Client: The target is a MarR family transcriptional regulator from Actinomycetes, possibly just one domain of it: MRIARLVRADSSAEIAPHLYSVLTQLEHQPRTATQLADRDRVSGPAMTRTINALQRLDYVSRSADPDDGRHVIVSLTPEGAKTLRRVKRNRDAWMASRLEKLSDQELTVLAEAARILHKIQEE

The starting binder is a nanobody: QVQLVESGGGLVQAGGSLRLSCAASGRTSGILQMGWFRQAPGKERDIVAAINWDTGRTYYADSVKGRFTISRDNAKNTVYLQMNSLKPEDTAVYYCNAIVWDEDTGDEYVSWGQGTQVTVSS

In silico complex, binder last:
């Protein structure tokens, strides 16, 4: 999708999209590695590699799940949470400046597209 | 699977020191992190310290900072907990754990040791 590609290229990234996706999933609650892999539709090994990269950056930590001590749970660190807030803020500011240049008609079309995309995600 | 064996627990007087060891055996190539937890009678099992196996980065609970030191020997797949300036409230069963990646299943899991008793008398 051209719009999605354009947004990714211009919001360029302080952090790779697959790392960012994991951080956003952890914003409000810890999750297991399996839950992260399922939501991102990647294999378990791929998600373990992503979590390892985030841990090396000190953005996430692993611990035993307090409800089932055999399972691993992943959480944001303070540095991960700070970084996520900063990246989101920078992306929102960039988007706001781009949206200022659109006509009222273009904004209406974009708002409808966003509504449809939310409906497809079934959230 | 990874198996963990703790040792070094015992009875010690307040102000004293103990060193706990936890040796990992089995499929140890997947170890990502090891740590120590403790459970006092009637309380939940709480984290004490952890160490990332790759980077050596450590974490400590506030109640033990400055008194306890976690360290590792990667060649022996062993983690240590040096406990100094022990207090009666440090009395607990101490458990070692490991967070392990299982290359056969592609999953991560936690392995726990059997626990070792630490008793700090006044």
């Amino acid at each position: 999708m051209r719009i999605a590609r354009l947004v990714r290229a211009d919001s360029s990234a302080e952090i790779a999209p697959h790392l960012y996706s994991v951080l956003t999933q952890l914003e409000h609650q810890p999750r297991t590695a399996t839950q992260l892999a399922d939501r991102d539709r990647v294999s378990g090994p791929a998600m373990t590699r992503t979590i390892n990269a985030l841990q090396r950056l000190d953005y996430v930590s692993r611990s035993a799940d307090p409800d089932d001590g055999r399972h691993v749970i992943v959480s944001l660190t303070p540095e991960g949470a700070k970084t996520l807030r900063r990246v989101k803020r920078n992306r929102d500011a960039w988007m706001a400046s781009r949206l200022e240049k659109l006509s009222d008609q273009e904004l209406t079309v974009l708002a409808e597209a966003a509504r449809i995309l939310h409906k497809i995600q079934e959230e | 699977q990874v198996q963990l064996v703790e040792s070094g627990g015992g009875l010690v007087q307040a102000g004293g020191s103990l060193r706990l060891s936890c040796a990992a055996s089995g499929r140890t190539s997947g170890i990502l992190q090891m740590g120590w937890f403790r459970q006092a009678p009637g309380k939940e099992r709480d984290i004490v310290a952890a160490i990332n196996w790759d980077t050596g980065r450590t974490y400590y609970a506030d109640s033990v900072k400055g008194r306890f030191t976690i360290s590792r020997d990667n060649a022996k797949n062993t983690v240590y907990l040096q406990m100094n300036s022990l207090k009666p409230e440090d009395t607990a069963v101490y458990y070692c754990n490991a967070i392990v990646w299982d290359e056969d299943t592609g999953d991560e899991y936690v392995s726990w040791g059997q626990g070792t008793q630490v008793t700090v008398s006044s």

Where do they meet?

Consultant: The site spans the target's helical stretch from Pro45 to Arg56, the adjoining Asp58, strand residues Arg62 to Ala64 and Val72, and a loop holding Gly69 and Arg70. The nanobody reaches it mainly through its CDR loops. Numbering runs sequentially along each chain, with no antibody scheme. All structures and binding outcomes here are computed, not measured.

Client: Would mutating the binder's arginine 57 to glutamate be a gain or a loss for binding?

Consultant: A predicted loss. Arg57, in CDR2, hydrogen-bonds to the backbone of target Gln55 and rests against target Asp58. The glutamate candidate has no reliable pose, but it probably suffers from losing that hydrogen-bond donor and bringing negative charge near an aspartate.

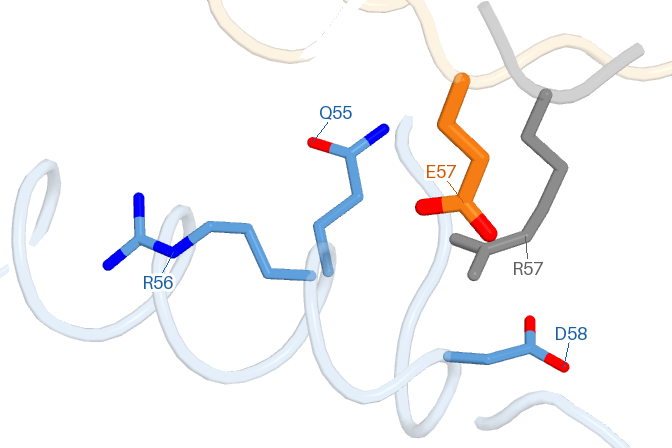
Arginine 57 to glutamate beside target Gln55, Arg56 and Asp58, with the old side chain gray, the new one orange and target residues blue. Dashes in these pictures mark polar contacts in a single prediction; the discussion ignores those that don't recur across predictions.

Client: Can the aspartate 54 to tryptophan candidate out-bind the starting design?

Consultant: No, it is predicted to fall short. Asp54, also in CDR2, only grazes target Arg56, and the tryptophan version cannot be placed with confidence. So faint a contact explains little, though an acid may be useful near that arginine.

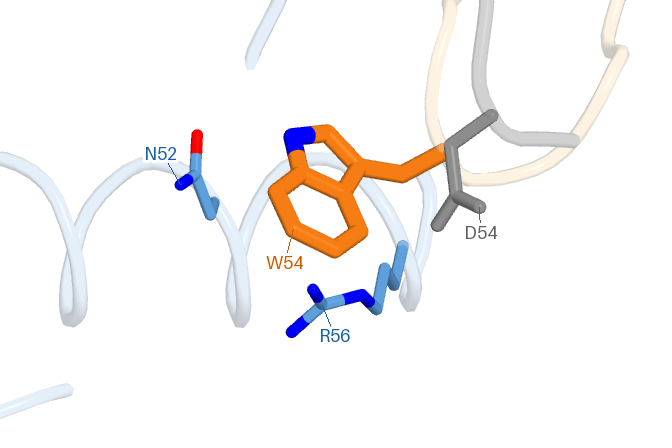
Aspartate 54 to tryptophan, with target Asn52 and Arg56.

Client: Assess whether glutamate 108 to isoleucine is likely to gain or lose affinity.

Consultant: It is expected to lose affinity. Glu108, in CDR3, forms a salt bridge with target Arg62, hydrogen-bonds to target Thr48, and packs against Arg62 and Val72. Isoleucine can supply neither polar interaction, which may be why no dependable pose emerges.

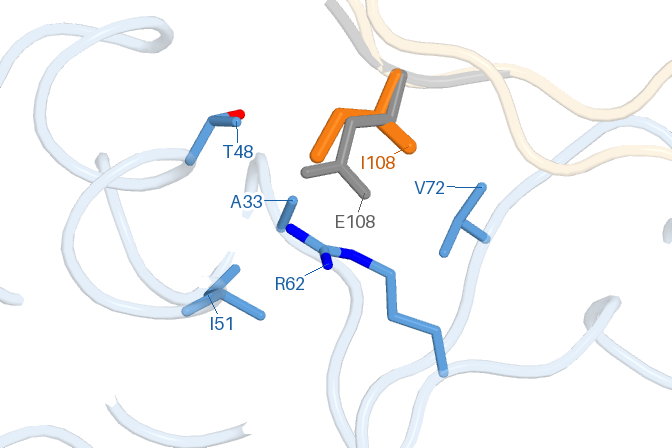
Glutamate 108 to isoleucine, overlaid on the earlier pose, with target Ala33, Thr48, Ile51, Arg62 and Val72.

Client: Should glutamate 108 to leucine be avoided?

Consultant: Yes, predicted binding drops, and the pose is again uncertain. Leucine branches differently from isoleucine but likewise offers nothing polar to target Arg62 or Thr48. Hydrophobic packing alone seems a poor substitute.

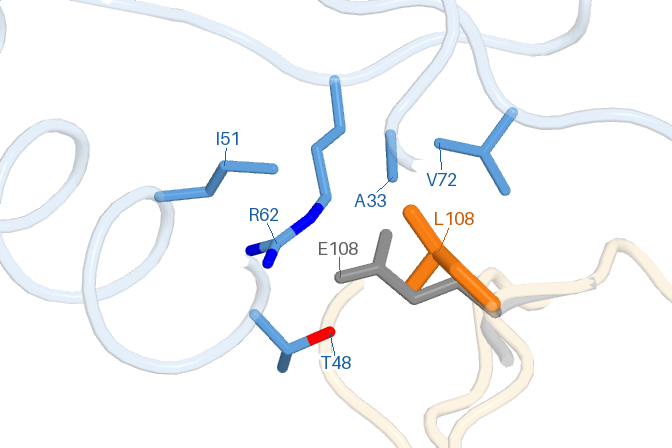
Glutamate 108 to leucine, overlaid on the earlier pose, with target Ala33, Thr48, Ile51, Arg62 and Val72.

Client: Does leucine 32 to glutamate make the binder less effective?

Consultant: Yes, less effective in the predictions. Leu32, in CDR1, lies against target Arg62. An acid might seem a natural partner for arginine, yet this candidate finds no convincing pose. That arginine already pairs with the binder's Glu108, so a nonpolar neighbor may suit it better than a second acid.

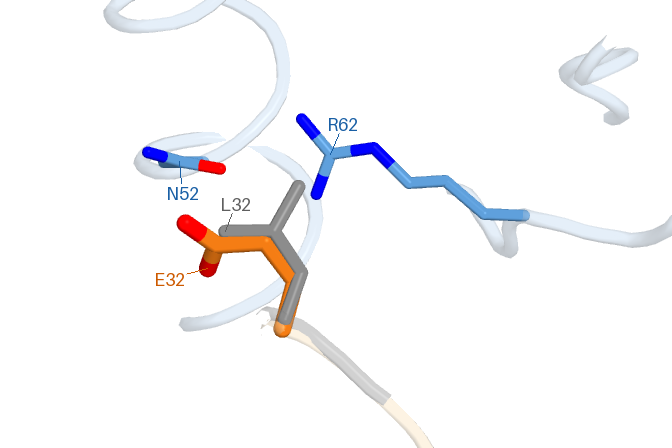
Leucine 32 to glutamate, overlaid on the earlier pose, with target Asn52 and Arg62.

Client: Is binding gained or reduced with asparagine 52 to serine?

Consultant: Gained, as modelled, making this the best design so far. The binder's Asn52, in CDR2, hydrogen-bonds to target Gln55, while the shorter serine keeps no consistent contact with the target. The contacts don't explain the gain, but that hydrogen bond appears dispensable. Ser52 carries forward.

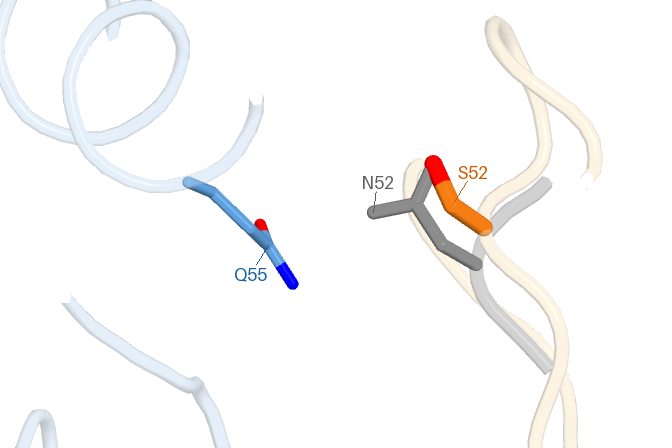
Asparagine 52 to serine, with target Gln55.

Client: On that background, would glutamate 108 to histidine be a gain or a loss?

Consultant: A large predicted loss, with no trustworthy pose. Histidine can form hydrogen bonds, but its ring lacks the negative charge that pairs Glu108 with target Arg62 and may not reach target Thr48 in the same way. Polarity alone seems insufficient.

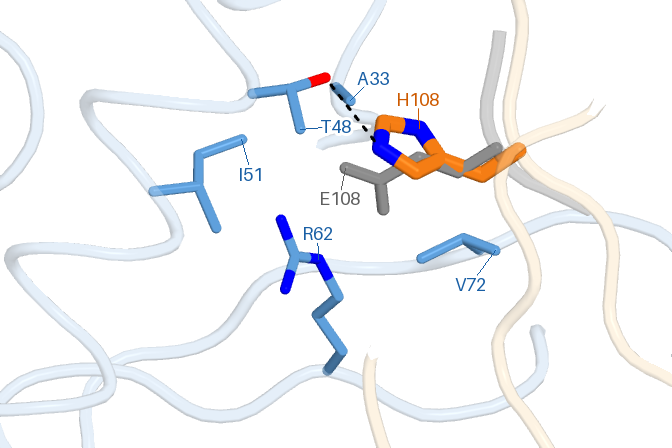
Glutamate 108 to histidine, with target Ala33, Thr48, Ile51, Arg62 and Val72.

Client: Can valine 110 to threonine out-bind the best design so far?

Consultant: No, it is predicted to fall far short. Val110, in CDR3, nestles against target Ala64, Arg70 and Val72, and shares a backbone hydrogen bond with Arg70. The threonine candidate has no settled pose. Threonine is nearly the same shape, so the likely cost is putting a hydroxyl into a largely nonpolar contact.

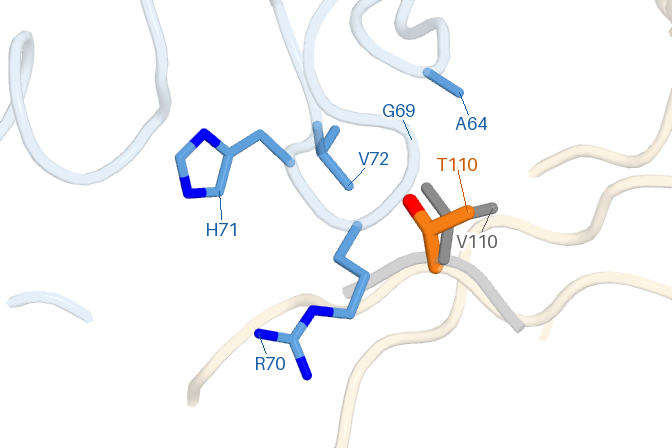
Valine 110 to threonine, with target Ala64, Gly69, Arg70, His71 and Val72.

Client: Is aspartate 54 to arginine likely to gain or lose affinity?

Consultant: It is expected to lose a great deal. In the best design so far, Asp54 forms a salt bridge with target Arg56. Reversing the charge would set two positive groups side by side, a plausible reason the candidate cannot be confidently placed.

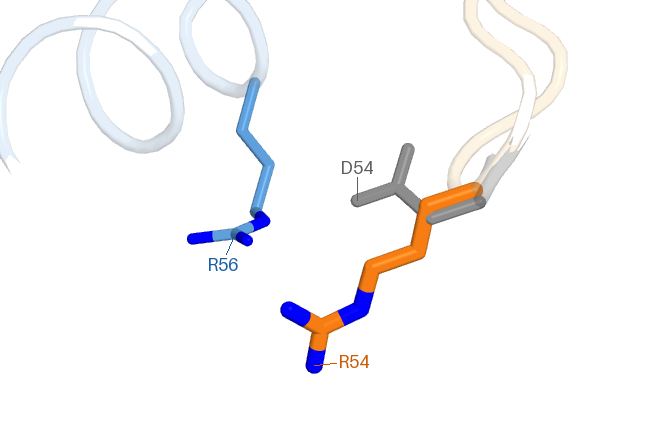
Aspartate 54 to arginine, with target Arg56.

Client: Should aspartate 54 to serine be avoided?

Consultant: Yes, predicted binding drops sharply, and the pose is unresolved. Serine is small and uncharged, so crowding and repulsion are unlikely explanations. Losing the attraction to target Arg56 may be damaging enough by itself.

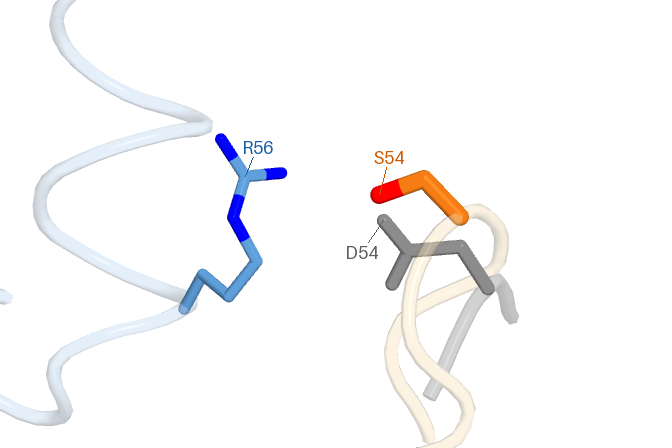
Aspartate 54 to serine, with target Arg56.

Client: Does threonine 55 to valine make the binder less effective?

Consultant: No, it is predicted to be more effective. The binder's Thr55, in CDR2, leans on target Arg56, and valine keeps that contact with a methyl in place of the hydroxyl. The neighboring Asp54 now also packs against Arg56. A nonpolar group probably sits better along the arginine's carbon chain. With Ser52 and Val55, this becomes the best design so far.

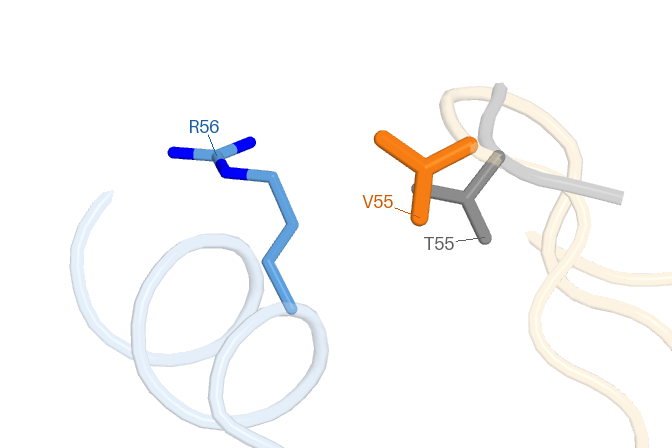
Threonine 55 to valine, with target Arg56.

Client: Is binding gained or reduced with aspartate 54 to leucine?

Consultant: Greatly reduced in the predictions, with no credible pose. Asp54 both packs and forms a salt bridge with target Arg56, and leucine could at most keep the packing. Every replacement tried here removes the negative charge, which looks like the common cause.

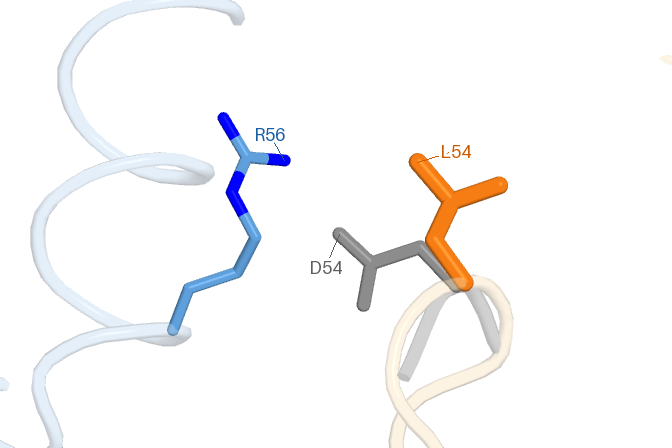
Aspartate 54 to leucine, with target Arg56.

Client: Would leucine 32 to tyrosine be a gain or a loss?

Consultant: A large predicted loss. In the best design so far, Leu32 only brushes target Thr48, Asn52 and Arg62, and the tyrosine candidate lacks a reliable pose. Such light contacts don't explain the size of the drop. Given the glutamate result, CDR1 may need a compact nonpolar residue here.

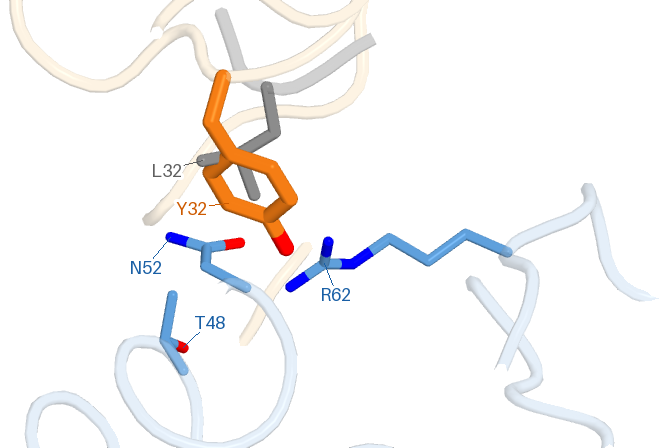
Leucine 32 to tyrosine, with target Thr48, Asn52 and Arg62.

Client: Can glutamate 108 to valine out-bind the best design so far?

Consultant: No, its predicted binding is far weaker and its placement uncertain. Glu108 here packs against target Ala33, Arg62 and Val72 while keeping the Arg62 salt bridge and Thr48 hydrogen bond. Valine can make neither bond. Like the other replacements, it points to a need for the carboxylate.

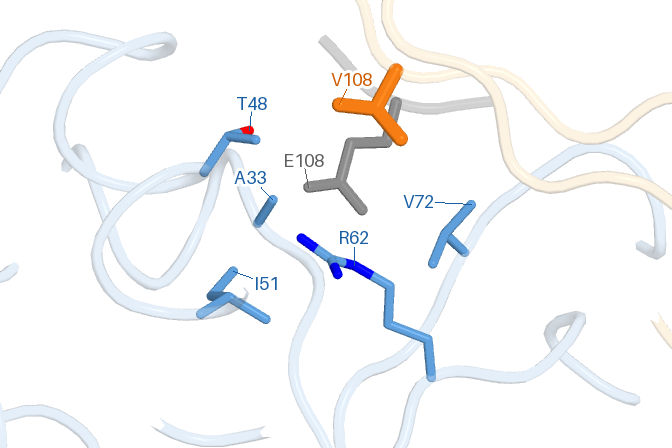
Glutamate 108 to valine, overlaid on the earlier pose, with target Ala33, Thr48, Ile51, Arg62 and Val72.

Client: Assess whether serine 52 to valine is likely to gain or lose affinity.

Consultant: It is expected to gain affinity, and it carries forward. Ser52 hardly reaches target Gln55, whereas valine packs against it. Since both outperform the original asparagine, compact packing probably suits this spot better than an amide's hydrogen bond.

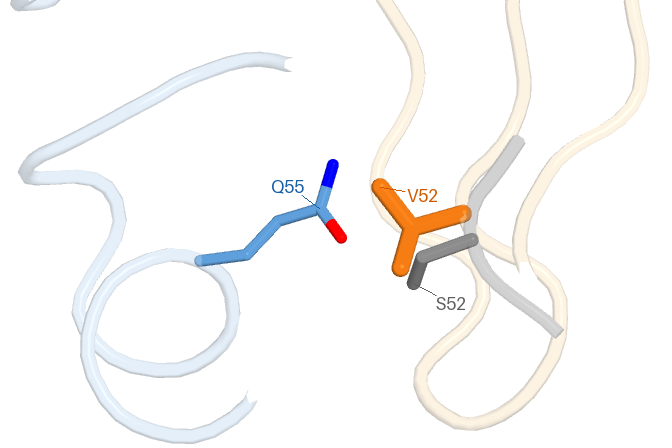
Serine 52 to valine, with target Gln55.

Client: Which design is best overall?

Consultant: The one with asparagine 52 to valine and threonine 55 to valine. It is predicted to bind far better than the start, though its modelled interface is only moderately confident. Its sequence is: QVQLVESGGGLVQAGGSLRLSCAASGRTSGILQMGWFRQAPGKERDIVAAIVWDVGRTYYADSVKGRFTISRDNAKNTVYLQMNSLKPEDTAVYYCNAIVWDEDTGDEYVSWGQGTQVTVSS

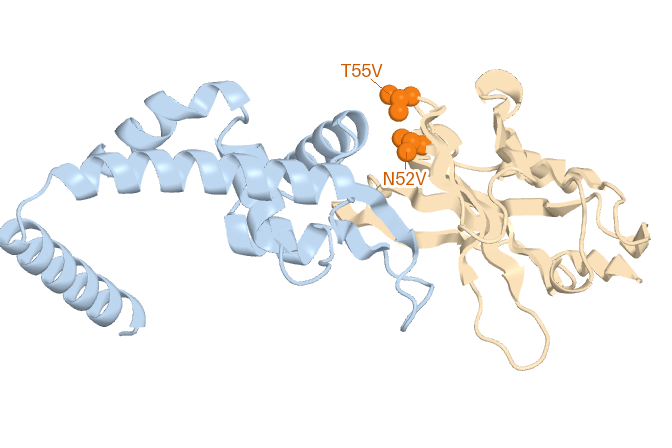
The final complex, with the target pale blue, the binder pale orange and the side chains that differ from the start as orange spheres.

Client: What does this target want from a binder?

Consultant: The predictions favor matched charges with compact nonpolar packing beside them. They favor keeping the binder's Glu108 for target Arg62 and Thr48, Asp54 for target Arg56, and Arg57 beside target Asp58. Valine is preferred at binder position 52 against target Gln55, at 55 against target Arg56, and at 110 against target Ala64, Arg70 and Val72.

Other modelled contacts are untested by mutation. The binder's Gln33 hydrogen-bonds to target Gln55 and the Arg62 backbone, Tyr59 to target Asp58, Asp107 to target Thr34, and framework Trp112 to the target's Gly69 backbone. Its Ile99 packs on the target's strands and Trp101 near target Pro45.

The predictions argue against removing the negative charge at binder positions 54 or 108, reversing the charge at 57, adding a hydroxyl at 110, or trading Leu32 for an acid or a bulky aromatic.